Nanobody replacements against a bacterial C_GCAxxG_C_C family protein

The starting design was a 120-residue nanobody, modelled with its CDR2 and CDR3 loops lying against a largely helical face of a bacterial C_GCAxxG_C_C family protein. Every structure here was computed, and every effect on binding came from a calculation rather than an experiment.

Target sequence: MESKIREAVDKKISGKYNCAQAVACSYADVVQSDEDALYNAAAAFGAGMGCMEGTCGAIVGAGIVLGLKYKDKARAMKALKQVLLAFKQRNGCTICKQLKGLETKKVVRECNDCVADAAEFLENVLTAE

Starting nanobody, numbered sequentially rather than by an antibody scheme: QVQLQESGGGLVQPGGSLRLSCAASGSTGSPFPMGWYRQTPGNQRELVATITSAGSTNYADSLKGRFTISRENAENTVYLQMNSLKPEDTAIYYCKYTDYPRYSPFPDYWGQGTQVTVSS

In CDR2, Thr50, Thr52 and Ser56 rested against the target's Ile13 and Ser14, while Ser53 hydrogen-bonded to its Asp10. In CDR3, Asp99 and Arg102 formed salt bridges with the target's Arg6 and Glu123. Tyr100 lay across two target helices, with Ser104 and Phe106 making further contacts nearby. Each mutant was built on the incumbent, the best design up to that point, and compared with it.

The first mutant, Ser53Arg, was predicted to bind far more weakly. Serine had held target Asp10 through both backbone and side chain. Arginine might seem a natural partner for an aspartate, but no reliable complex emerged, perhaps because it was too long for this spot.

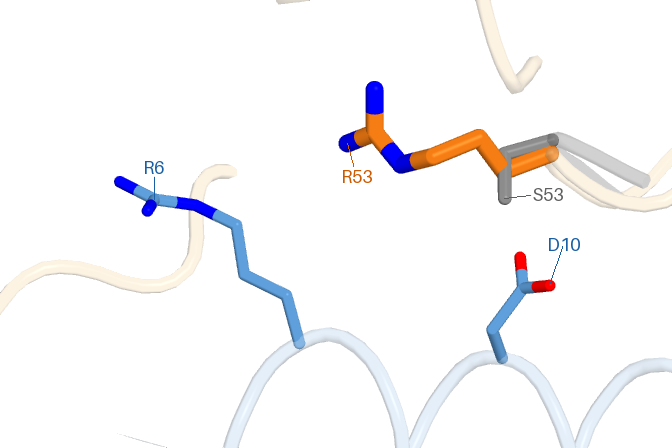
Ser53Arg overlaid on the earlier pose near Arg6 and Asp10, with the old side chain gray, the new one orange and target residues blue. These views use one predicted model apiece and draw its polar contacts as dashes; the description keeps to bonds found in a majority of the models.

Thr52Ala was predicted to bind more tightly and became the incumbent. Threonine had touched target Asp10, Ile13 and Ser14; alanine kept only the latter two, and the binder's Thr50 eased away from Ile13. Since contacts were lost, the gain may have come from relieving crowding.

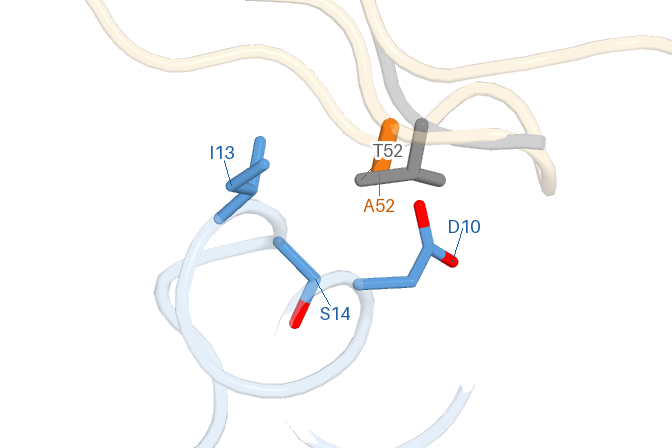
Thr52Ala beside target Asp10, Ile13 and Ser14.

With Ser53Tyr + Arg102Tyr, predicted binding was much weaker, and the model found no convincing pose. The pair removed both the serine hydroxyl that bonded to target Asp10 and the charge that paired with target Glu123. Either loss could have been responsible.

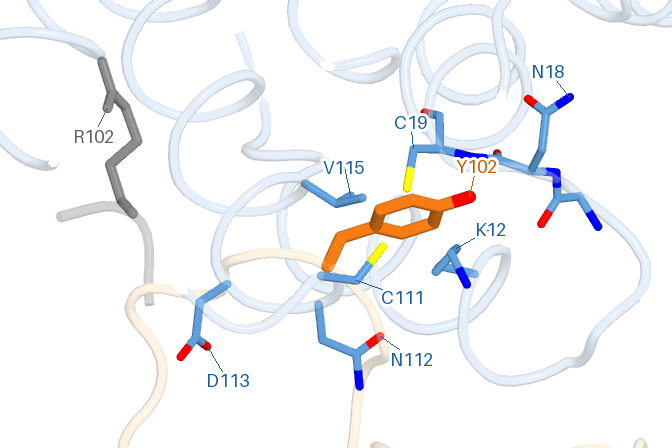
Arg102Tyr overlaid on the earlier pose, with target Lys12, Tyr17, Asn112 and Asp113.

Ile51Thr + Ala52Val was also predicted to bind far more weakly, with no dependable placement. Ile51 had only grazed target Ile13. Valine returned a branched side chain to position 52, possibly crowding Ile13 and Ser14, though the change at 51 could equally have disturbed the loop.

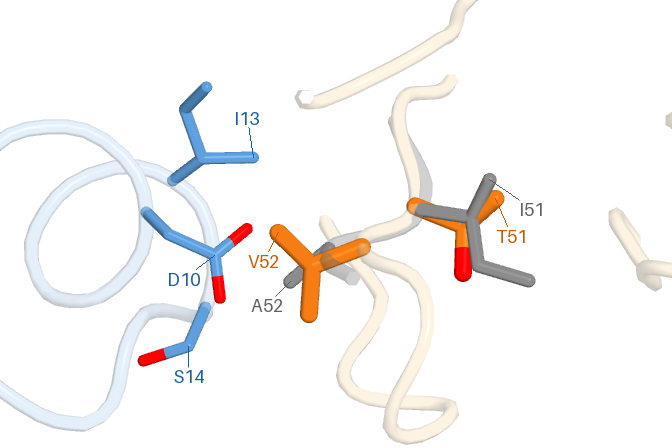
Ile51Thr + Ala52Val overlaid on the earlier pose, beside target Asp10, Ile13 and Ser14.

Ser53Arg, now on the Ala52 background, again gave much weaker predicted binding. This time there was a pose to inspect. Arginine kept the backbone hydrogen bond to target Asp10, but its side chain merely leaned on the aspartate, forming no salt bridge. The binder's Pro33 also lost contact with target Ile13.

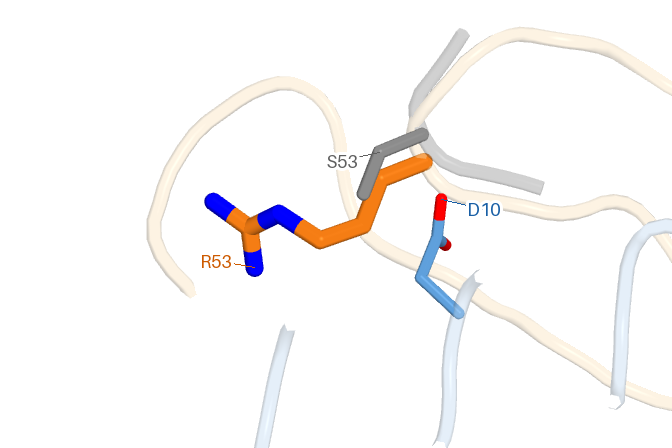
Ser53Arg beside target Asp10.

For Ser56Arg + Ser104Tyr, the prediction was far weaker binding and an uncertain pose. Ser56 had sat against target Ser14, and Ser104 had hydrogen-bonded to target Arg90 and Glu120. Two small residues grew at once, so neither could be singled out.

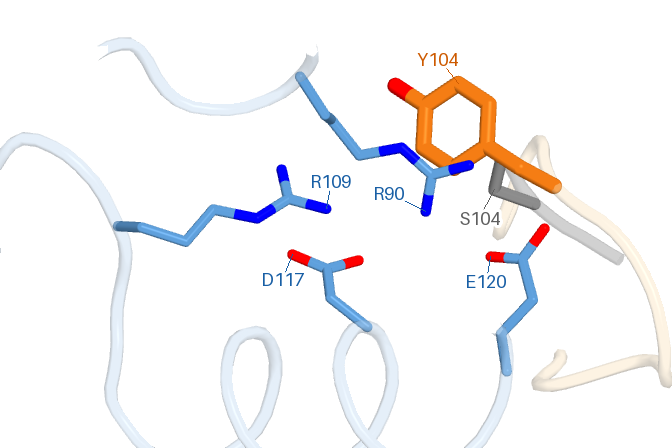
Ser104Tyr among target Arg90, Arg109, Asp117 and Glu120.

Arg102Lys was predicted to bind much more weakly. Lysine still touched target Ser3, but the salt bridge to Glu123 and the hydrogen bond to Asn124 disappeared. Positive charge alone was apparently insufficient: arginine's longer reach and broad guanidinium group probably let it serve both partners.

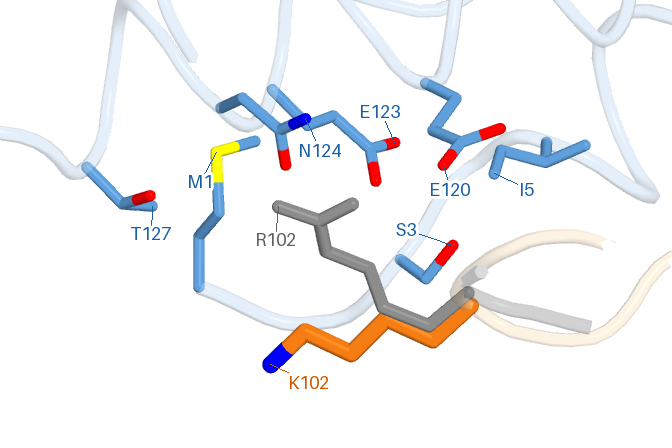
Arg102Lys with target Ser3, Glu123 and Asn124.

Thr50Leu + Tyr100Trp lowered predicted affinity sharply and left the complex unresolved. Thr50 had scarcely reached target Ile13, whereas Tyr100 had nestled against target Ile5, Arg6, Val9 and Ala116 and hydrogen-bonded to Asp113. Tryptophan is larger and lacks that hydroxyl, a plausible cause, although leucine was not tested separately.

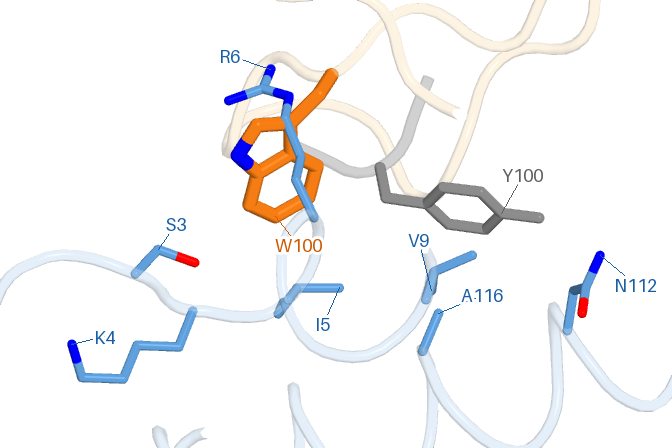
Tyr100Trp overlaid on the earlier pose, among target Ile5, Arg6, Val9 and Ala116.

Asn58Tyr + Tyr103Ser was predicted to bind more weakly. In CDR2, Asn58 had hydrogen-bonded to the target backbone at Ile13 and Ser14, while tyrosine only brushed Ile13. In CDR3, the new serine settled against target Glu120, but neighbouring Ser104 lost its bond to target Arg90. The lost hydrogen bonds may have outweighed the added contact.

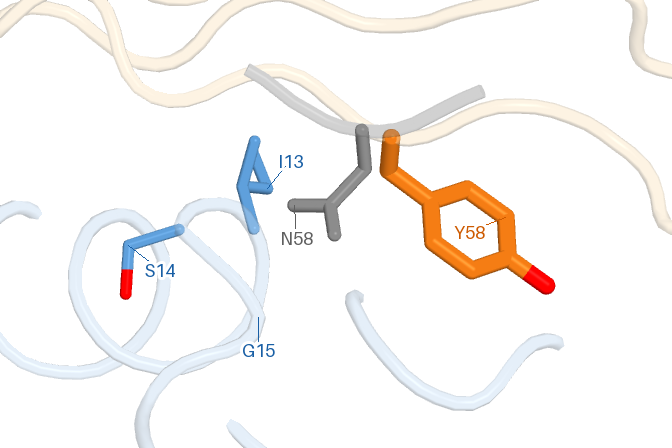
Asn58Tyr beside target Ile13, Ser14 and Gly15.

Asp99Tyr + Phe106His brought far weaker predicted binding, without a trustworthy pose. Tyrosine could not reproduce the salt bridge to target Arg6, and histidine offered a smaller, more polar ring where phenylalanine had covered target Ala116 and Asp117. Both may have contributed.

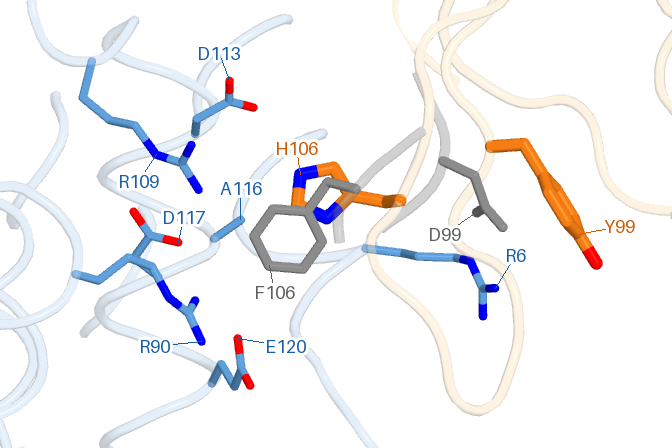
Asp99Tyr + Phe106His overlaid on the earlier pose, with target Arg6, Ala116 and Asp117.

Asp99Arg + Arg102Ala was predicted to bind far more weakly, and the nanobody could not be placed with confidence. The partners of target Arg6 and Glu123 were both gone, and a positive charge would now have faced Arg6, probably adding repulsion.

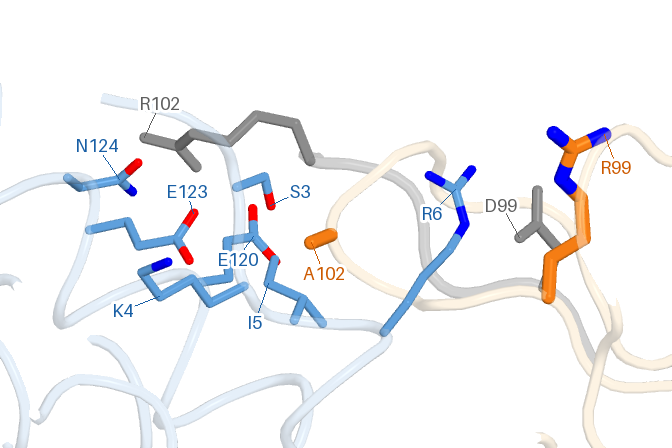
Asp99Arg + Arg102Ala overlaid on the earlier pose, with target Arg6, Glu123 and Asn124.

Ser104Tyr + Asp108Glu was predicted to bind more tightly, and both replacements joined Ala52 in the incumbent. Tyrosine traded serine's hydrogen bonds for packing against target Arg90, a familiar pairing of aromatic ring and arginine. Asp108 had made no steady contact, and glutamate came near target Asp113, a like charge that would hardly be expected to help directly.

The framework also engaged: Tyr37 hydrogen-bonded to target Glu110, and Gln44 touched target Lys106 and bonded to the backbone of Val107. This wider footprint may explain the gain, which belonged to the pair. Tyr104 could evidently be accommodated, casting suspicion on Arg56 in the earlier double mutant.

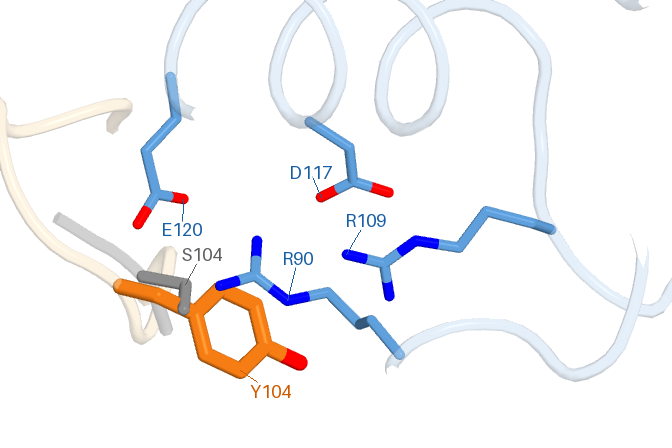
Ser104Tyr with target Arg90, Arg109, Asp117 and Glu120.

Arg102Asn was predicted to bind much more weakly. The short, neutral amide hydrogen-bonded to target Ser3 but gave up Glu123 and Asn124. Contacts shifted elsewhere too: Gln44 and Phe106 gained some packing, while Ser53, Ser56 and Tyr100 each lost an interaction. As with lysine, arginine's reach seemed to be missed.

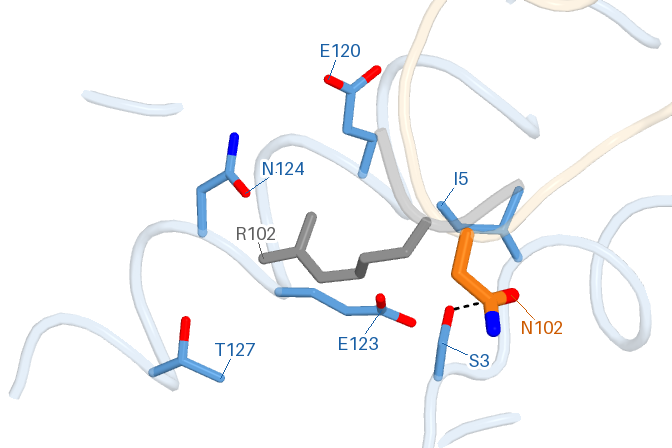
Arg102Asn with target Ser3, Glu123 and Asn124.

Predicted binding was weaker for Tyr104Gln. The ring had rested on target Arg90, whereas glutamine found no lasting partner. This single replacement suggested that the tyrosine itself contributed, probably through its broad, flat surface.

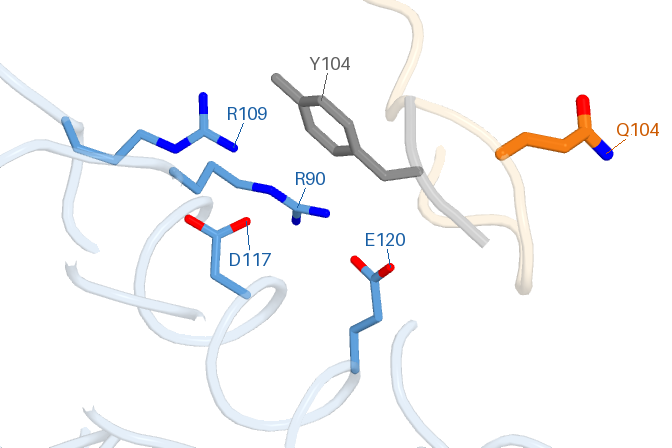
Tyr104Gln near target Arg90, Arg109, Asp117 and Glu120.

Tyr100Pro was predicted to bind far more weakly, and no credible pose remained. Proline could neither span the patch around target Val9 and Ala116 nor hydrogen-bond to Asp113, and it may also have distorted CDR3.

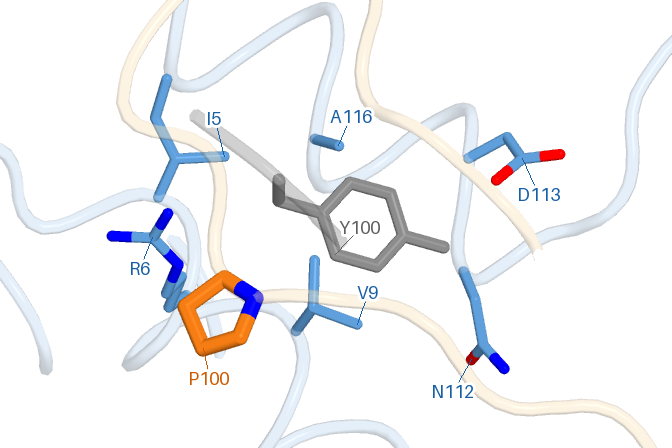
Tyr100Pro overlaid on the earlier pose, among target Ile5, Arg6, Val9, Asp113 and Ala116.

Ser53Leu + Tyr100Arg likewise gave much weaker predicted binding and no settled complex. Leucine had no hydroxyl for target Asp10, and arginine would have put a charge on a partly nonpolar patch beside target Arg6. Each position had already proved sensitive on its own.

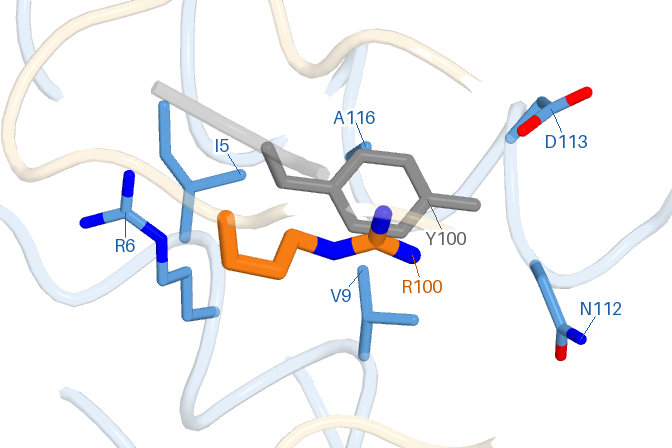
Tyr100Arg overlaid on the earlier pose, among target Ile5, Arg6, Val9, Asp113 and Ala116.

Ala52Thr + Tyr104Ser was predicted to bind far more weakly. It restored two starting residues and their contacts, including threonine's with target Asp10 and serine's with target Arg90 and Glu120. However, Tyr37 and Gln44 lost their hold on the target, so Glu108 alone did not sustain the framework contacts.

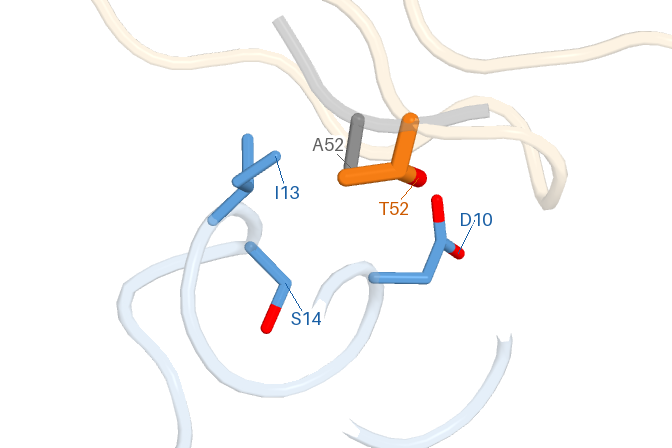
Ala52Thr beside target Asp10, Ile13 and Ser14.

With Ser53Lys + Thr57Leu, the nanobody was predicted to bind much more weakly, and its position was unreliable. Thr57 had made only glancing contact with target Ser14. Losing serine's close hydrogen bond to target Asp10 seemed the likelier cause, as with arginine, though this pair could not establish it.

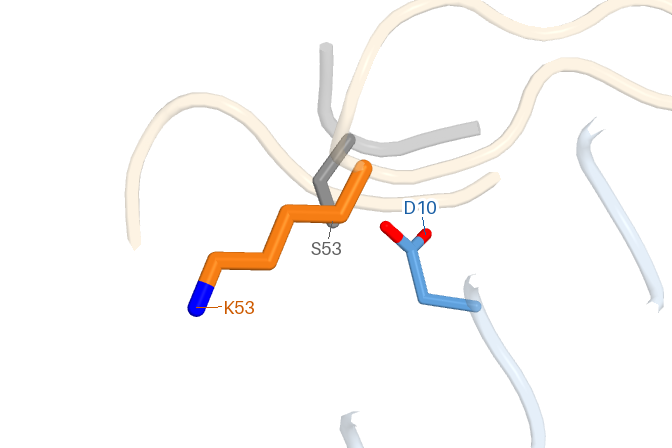
Ser53Lys overlaid on the earlier pose, beside target Asp10.

The best design overall carried Thr52Ala + Ser104Tyr + Asp108Glu. It was predicted to bind far more tightly than the start, with a confidently modelled interface.

Final sequence: QVQLQESGGGLVQPGGSLRLSCAASGSTGSPFPMGWYRQTPGNQRELVATIASAGSTNYADSLKGRFTISRENAENTVYLQMNSLKPEDTAIYYCKYTDYPRYYPFPEYWGQGTQVTVSS

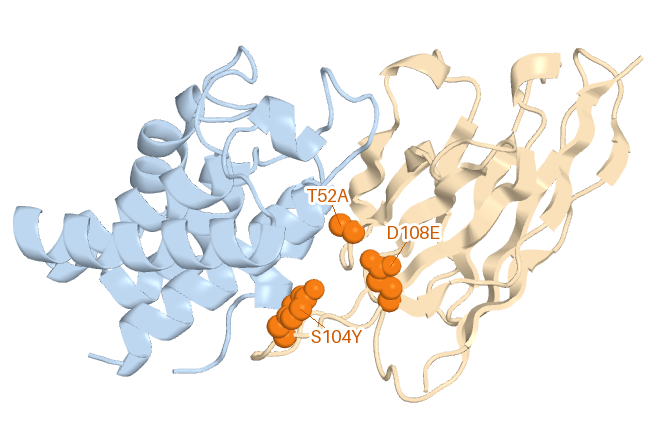
The final complex, with the target pale blue, the binder pale orange and the side chains that differ from the start as orange spheres.

For this target, the predictions favored small side chains at binder positions 52 and 53: alanine against target Ile13 and Ser14, and serine hydrogen-bonding to Asp10. In CDR3 they favored Tyr100 between the helices, Arg102 reaching target Glu123 and Asn124, and a tyrosine at 104 against target Arg90. Asp99 opposite target Arg6, Phe106 over Ala116 and Asp117, and Asn58 near Gly15 also seemed worth keeping, though they were changed only in pairs. Tyr37, Gln44 and Lys96 extended the interface onto the target loop from Lys106 to Glu110, while Glu108's own value remained uncertain.

The predictions argued against bulk at 52 and 53, shorter substitutes for Arg102, and giving up either tyrosine at 100 or 104. Even a suitable charge appeared to be of little use unless the side chain had the length and shape to meet its partner.